# Fitting a minibinder to a glycolipid transfer protein domain

How does a small helical protein cover an oily surface that has charges around it? That is the problem posed by this site on a glycolipid transfer protein domain-containing protein from Plakobranchidae. Nonpolar side chains need a close fit away from water, while charged ones need either water or a partner.

Target sequence, possibly a single domain of the protein: MSAATGESLFSGKTSFSNIAKFPPIGKDKVIQTEPFLDACTGVVSILDNLGTAFSVPKKDVLGNIKKISECYQTNPGLYKTLNVFLENKKCTAAVLWLKRALEFLLAFIDSLVRDHSSGVEKENLRNNILQAYEPTLKQYHGRMTQFVFSNIARLVPHRTEFLKAMMTDSDAKLDMVFNDLSLYIPDFKSNISTVGEMLVLHNLDEQKVV

Starting binder, with 73 residues in three helices: MTEKQKKLLEYLIRLKRLSDKVDAKPLTKEQKEKKEEAESKFDDFFDKNPETDDEKVLKEFFEEVFEIFEKIL

A model of the two together, with the target as the first chain:
Amino acid sequence: MSAATGESLFSGKTSFSNIAKFPPIGKDKVIQTEPFLDACTGVVSILDNLGTAFSVPKKDVLGNIKKISECYQTNPGLYKTLNVFLENKKCTAAVLWLKRALEFLLAFIDSLVRDHSSGVEKENLRNNILQAYEPTLKQYHGRMTQFVFSNIARLVPHRTEFLKAMMTDSDAKLDMVFNDLSLYIPDFKSNISTVGEMLVLHNLDEQKVV
Amino acid sequence: MTEKQKKLLEYLIRLKRLSDKVDAKPLTKEQKEKKEEAESKFDDFFDKNPETDDEKVLKEFFEEVFEIFEKIL
């Protein structure tokens, strides 16, 4: 197996070298709380590359991460796993909204990988953002938040500028960014799915619009 | 970002701040009706001005909505 030597398949030339990654989900479907929160902080930093327009959505997501971290710190031994954390109904609204934000971010980066693979490479990212928003966050947002979000999407950098912002080395190439995105997605996706299953299992996935 | 884009972002940030304060407050029936009035203005604005960066149009729209939210608060 290519990973038997402990070598990373990531390029080493993108932002993904510098962020915590989501751990693989085992058969027991256990999520360790602290590594999960570290990975959430890491992936949320991608919003920096969408420019200052996304500082408001980023602040909300980081606020939820902070709330979960504070709840975790009231009893780190007991809350070592997110599974026990949710069974005890701690900070459940923050976990729910964090999961929804991560679903948006996953849908967005997945759309970039899909566009690249199919040869459809539009510079204006507004449609990628709105298409990610529609099936994830939009249903939970009131009209004002939907309006704000739709107009923030007009203010993001173009595709090439966004992708170049992920390059950390002067000789990095776009294929390296897409290589790293494609490697990153499976564990990101499986962690989101596992958190979603926990929320449903405990009747914590409320569909109310806010 | 252009200066027009920066101004739009300032309006959007202020709208988000006011909307969050309104959503955190228990509202009377009259205040709920005023909130719905402000929300209906989004449909009109979006339909008439789908890609506007016209400063006068943006100012008129956002100041009207801000006034409604500030009366609720």

The site is mostly helical. The target's A53, V56, M144, F147, V148, I152 and L155 supply nonpolar surface, while R126, R143, R154 and D60 supply charge.

All structures and effects here come from comparing computed models of the interface, and none is measured. Each trial mutates the template, meaning the best design so far. Mutations always refer to binder residues.

## Trial 1: F69L

The binder's F69, in helix 3, rests against the target's M144. As a result of F69L, predicted affinity increases, and this design becomes the template.

Leucine keeps the M144 contact. Elsewhere, the binder's K35 reaches M144 and its K16 meets the target's V56, although its D20 comes near the like-charged target residue D60. The smaller side chain may let the helices settle more closely around the methionine.

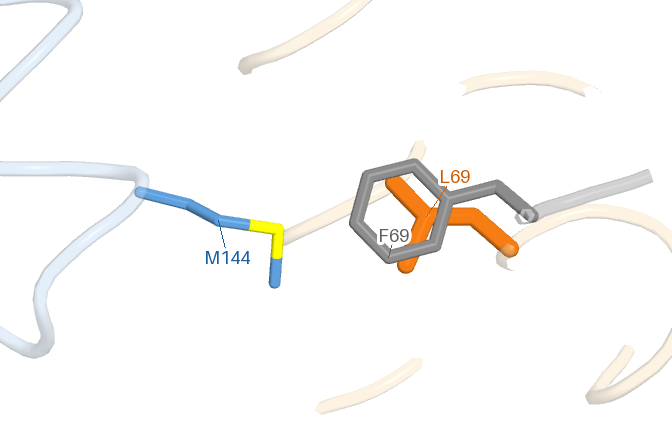
F69L beside the target's M144, with the old side chain in gray, the new one in orange and target residues in blue. The close-ups each come from a single predicted structure, whose polar contacts are dashed; the discussion ignores those that don't recur across predictions.

## Trial 2: S19K/F42L/E51D

In helix 1, S19 touches the target's M144, and in helix 2, F42 lies against M144 and F147. The loop residue E51 forms salt bridges with the target's R126 and R154, plus a backbone hydrogen bond to R154. Let's talk about the three mutations together: they help predicted binding, and all join F69L in the template.

K19 and L42 keep their predecessors' partners. D51 retains the R126 bridge and the backbone bond but gives up the R154 bridge. The binder's E36 and E39 now pair with the target's R143, and its D20 no longer crowds D60. Better charge matching plausibly contributes, but no single mutation can be given the credit.

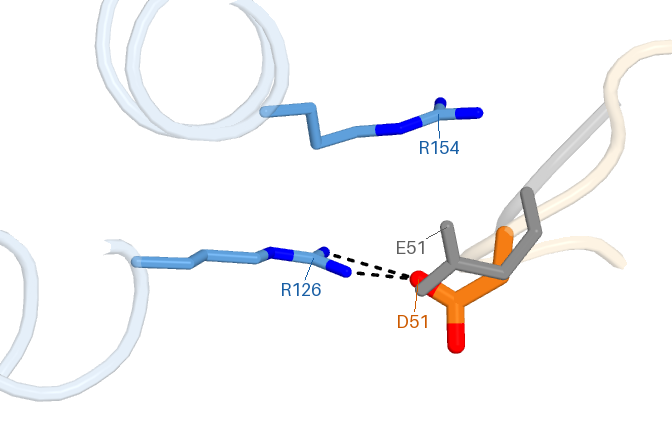
E51D with the target's R126 and R154.

## Trial 3: L12V

L12, in helix 1, sits among the target's F147, V148, N151 and I152. In summary, L12V moves predicted binding in neither direction, so the template stays.

Valine loses F147 but keeps the rest, and the binder's K16 picks up V148. Enough nonpolar surface probably remains covered to make the shorter side chain tolerable.

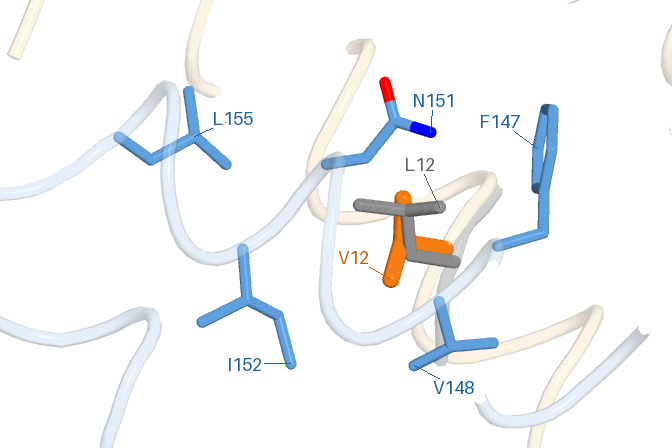
L12V among the target's F147, V148, N151, I152 and L155.

## Trial 4: M1F/L8K/L9Y

At the binder's N-terminus, M1 only grazes the target's L155. In helix 1, L8 rests on L155, and L9 on the target's T52, A53 and L155. Note that M1F/L8K/L9Y is expected to weaken the complex greatly, and it is set aside.

F1 gains nonpolar contacts, and Y9 hydrogen-bonds to the target's S55 and T52 backbone. K8, however, leaves L155, and the binder's K16 loses a salt bridge to the target's D60. A charge replacing leucine, or added bulk nudging the helix, could outweigh the new contacts.

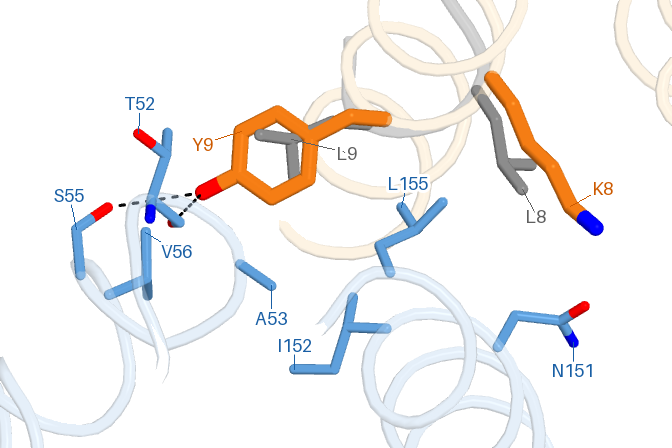
L9Y and L8K near the target's T52, A53, S55, N151 and L155.

## Trial 5: E39L/D51S/F62I

E39, in helix 2, lies along the target's R143 and M144 and forms a salt bridge with R143. D51 holds the target's R126 and R154, and F62, in helix 3, touches its F147. With these three mutations, predicted affinity falls sharply, and the template is unchanged.

L39 keeps the packing without the charge, S51 hardly reaches R126, and I62 has no consistent target partner. Both the lost ion pairs and the lost aromatic contact are plausible causes.

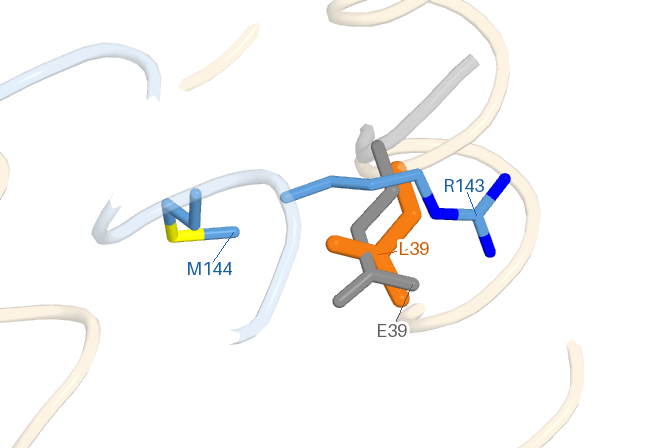
E39L beside the target's R143 and M144.

## Trial 6: L42W

L42 sits against the target's M144 and F147. Consider L42W alone: it badly hurts predicted binding and is not kept.

Tryptophan touches the same residues, but its neighbors suffer. The binder's L12, L15 and K35 lose the target's I152, F147 and M144, respectively. The large, rigid indole probably props the surfaces apart.

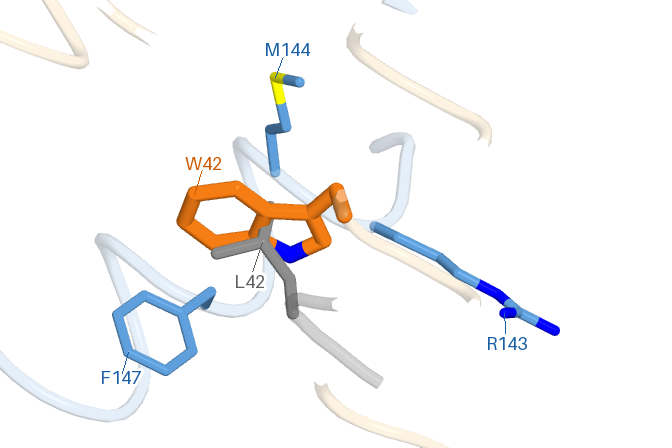
L42W with the target's R143, M144 and F147.

## Trial 7: E39M

E39 provides both packing and an ion pair at the target's R143 and M144. For E39M, the direction of predicted binding is steeply downward, so the template stands.

Methionine still touches R143 but cannot form a salt bridge. It also leaves M144, as does the binder's K35. This isolated change suggests that glutamate matters here, for its charge and perhaps for how it positions its neighbors.

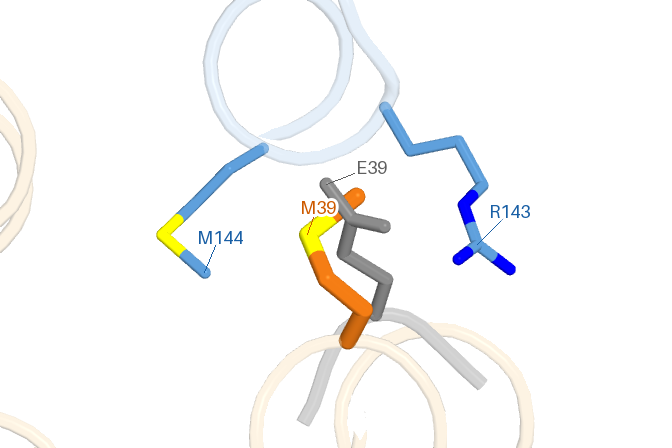
E39M next to the target's R143 and M144.

## Trial 8: I13V/E39M/D51E

I13, in helix 1, contacts the target's V56, while E39 pairs with the target's R143 and D51 with its R126. This combination is expected to weaken the complex, and it is not adopted.

V13 scarcely reaches V56. E51 keeps the R126 bridge but loses the backbone bond to R154, and M39 again lacks the R143 bridge. The decline is milder than with E39M alone, possibly because M39 keeps M144 this time and the binder's L15 also reaches it.

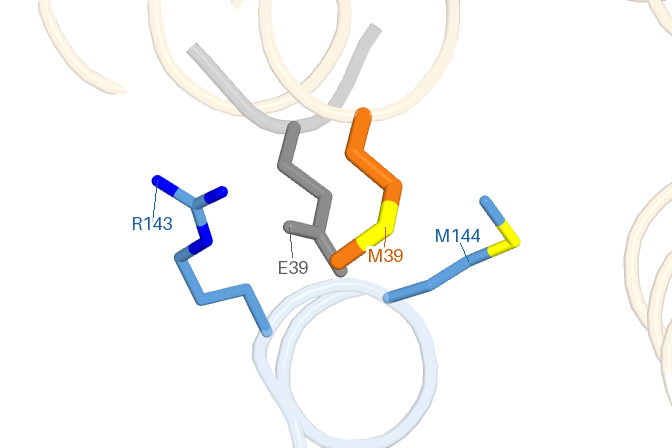
E39M, as modelled in this combination, with the target's R143 and M144.

## Trial 9: L15V/L42Y/D53Y

L15, in helix 1, covers the target's F147 and V148, and L42 its M144 and F147. The binder's loop residue D53 only brushes the target's R154. As a result of these mutations, predicted affinity drops a long way, and none is kept.

V15 trades its partners for M144, Y42 keeps the leucine's partners, and Y53 leans on R154. The binder's E36 loses its bridge to R143. Crowding at position 42 would echo L42W, though uncovering F147 and V148 could matter as much.

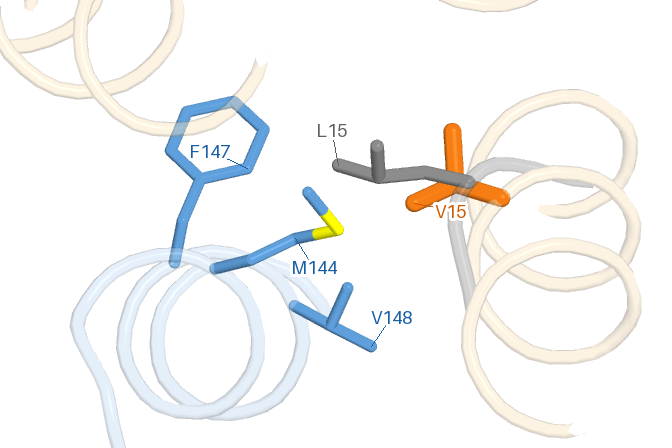
L15V with the target's M144, F147 and V148.

## Trial 10: K16E/E36Q/S40V

K16, in helix 1, lies on the target's V56 and pairs with its D60. In helix 2, E36 pairs with the target's R143, which S40 only skims. Taken together, these mutations hurt predicted binding, and the template stays.

E16 leaves V56 and D60, as suits an acid near another acid. Q36 has no lasting contact, V40 adds little, and even the binder's unmutated E39 loses its R143 bridge. Poorer charge matching at both locations is the likely explanation.

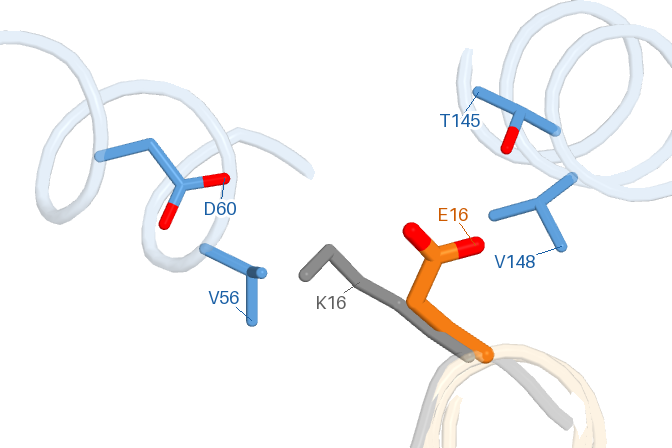
K16E with the target's V56, D60, T145 and V148.

## Trial 11: M1R/S40A/F62Y

M1 and S40 make only glancing contact with the target's L155 and R143, respectively, while F62 rests on its F147. In short, predicted binding heads far downward with this set, which is discarded.

R1 hydrogen-bonds to the L155 backbone, A40 has no steady partner, and Y62 stays on F147. Meanwhile the binder's L12 loses F147 and V148, and its I13 loses V56. Helix 1 seems less well seated, but the contacts do not reveal which mutation is responsible.

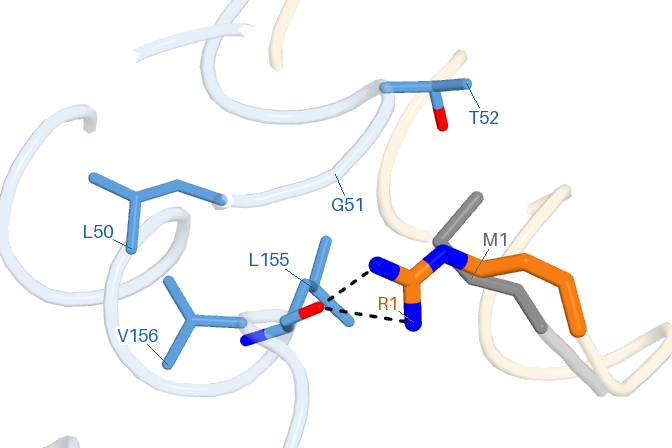
M1R near the target's G51, T52, L155 and V156.

## Trial 12: Q5Y/L15K/D51N

In helix 1, Q5 touches the target's L155, and L15 its F147 and V148. D51 links the loop to the target's R126 and R154. Note that Q5Y/L15K/D51N is expected to weaken the complex severely, so it goes no further.

The binder shifts on the target. Y5 touches N151 and L155, K15 moves to M144, and N51 has no stable contact. The binder's L9 also leaves A53 and L155. Placing a charge on a nonpolar patch while neutralizing the loop's acid may undo the original seating.

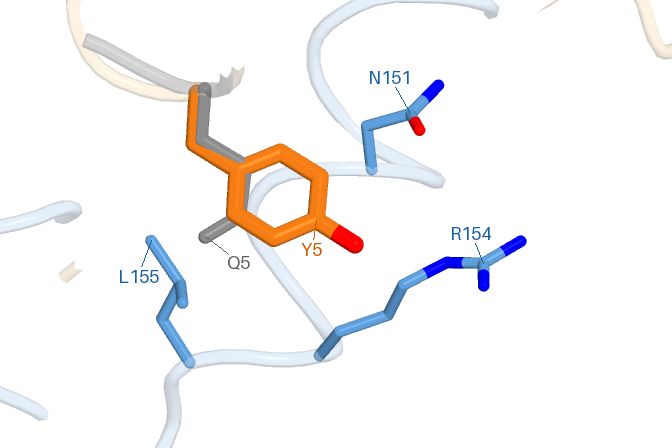
Q5Y with the target's N151, R154 and L155, with the old binder laid onto the new pose.

## Trial 13: L42M

The template's L42 contacts the target's M144 and F147. With L42M, predicted affinity holds about level, and leucine is retained.

Methionine keeps both partners, although the binder's L12 and F46 slip off F147, and L12 off V148, at no evident cost. A flexible side chain of about leucine's size apparently fits where tryptophan does not.

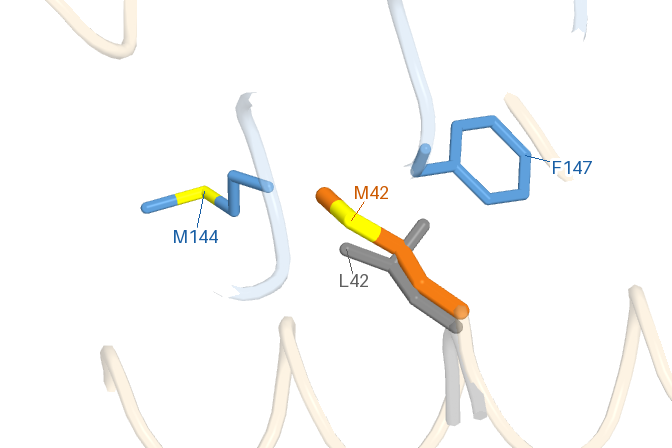
L42M against the target's M144 and F147.

## Trial 14: E39K

E39 sets a negative charge against the target's R143 and also touches M144. Let's look at reversing that charge: E39K hurts predicted binding and is not carried forward.

K39 touches only M144. The binder's E36 loses its R143 bridge, and its K35 and L69 lose M144. This again suggests that the position needs an acid, though the contacts do not explain why lysine costs less than methionine did alone.

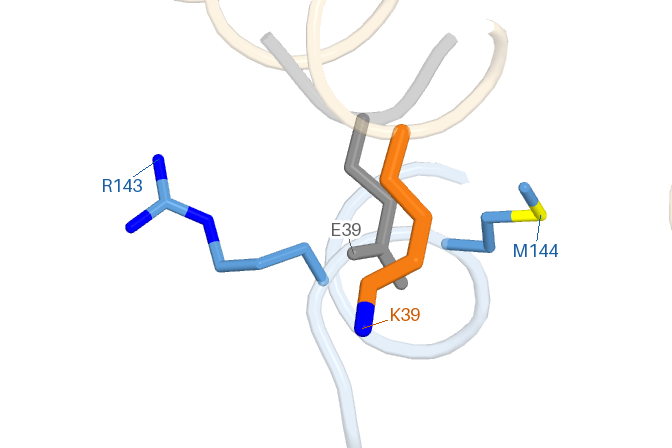
E39K beside the target's R143 and M144.

## Trial 15: S40D

S40 sits just within reach of the target's R143. The summary for S40D is no real movement in predicted binding, so the template stays.

D40 forms a salt bridge with R143, but the binder's E36 loses its own. With the binder's E39 and D43 also nearby, another acid probably just competes for the same arginine.

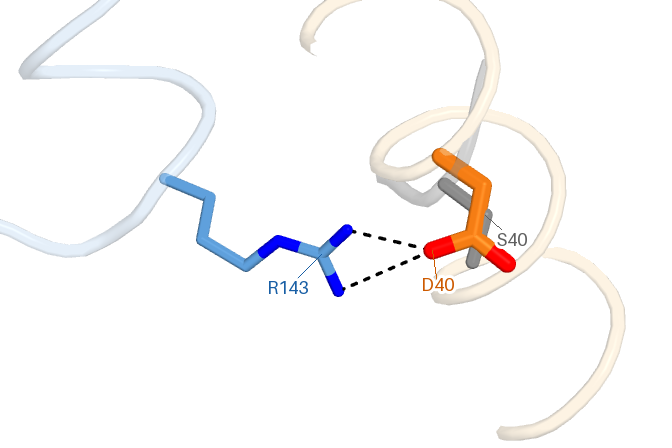
S40D next to the target's R143.

## Trial 16: K19R

K19 lies against the target's M144. K19R is expected to leave the complex about as strong as before, and lysine stays.

Arginine keeps that contact and adds a hydrogen bond to the target's T145. Such a bond may gain little if it merely replaces one to water.

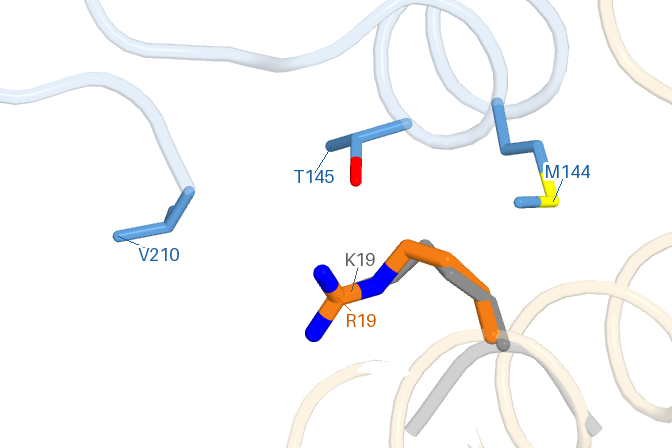
K19R with the target's M144, T145 and V210.

## Trial 17: K16R/E39M/L69F

K16 engages the target's V56 and D60, E39 its R143 and M144, and L69 its M144. As a result of these mutations, predicted affinity decreases steeply, and the template is kept.

R16 preserves the lysine's contacts. M39 loses R143, as does the binder's E36, and F69 has no steady target contact. E39M and the reversal of F69L are the likelier causes, given the earlier single mutations.

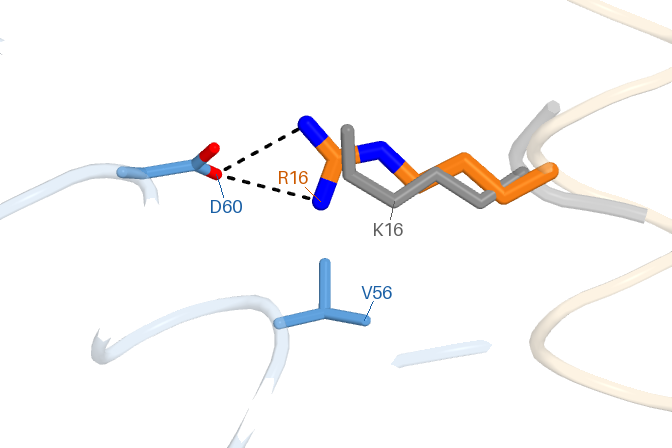
K16R with the target's V56 and D60.

## The resulting design

The best design overall is that of trial 2, carrying S19K/F42L/E51D/F69L. Its predicted binding is far better than the starting binder's, and its interface is modelled with confidence.

Final sequence: MTEKQKKLLEYLIRLKRLKDKVDAKPLTKEQKEKKEEAESKLDDFFDKNPDTDDEKVLKEFFEEVFEILEKIL

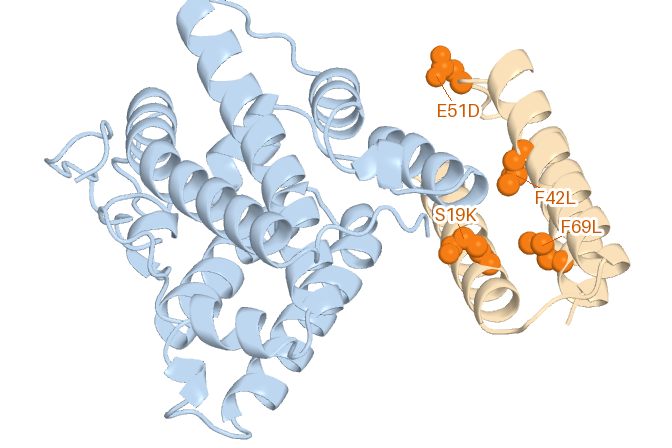
The whole final complex, with the target in pale blue, the binder in pale orange and side chains that differ from the start as orange spheres.

## What this target wants from a binder

The predictions favor a nonpolar center with moderately sized side chains. The binder's L8, L9, L12, I13 and L15 cover the target surface running from A53 and V56 to F147, V148 and L155, with valine tolerated at position 12. The binder's F45, F46, F61 and F62 gather around F147. Near the target's M144, the models prefer leucine to phenylalanine at binder position 69, accept leucine or methionine at 42, and accept lysine or arginine at 19.

Around that center, the predictions favor matched charges. The clearest case is the binder's E39 facing R143, supported by E36 and D43. An acid at binder position 51 facing R126 and a base at 16 facing D60 also appear useful, though both were changed only in combinations.

The models argue against tryptophan at position 42 and against removing the acid at 39. Less certainly, they disfavor tyrosine at 42 and lysine at 8 or 15. Extra polar contacts at 19 or 40 bring no predicted gain, so a new contact is best judged together with what its neighbors give up.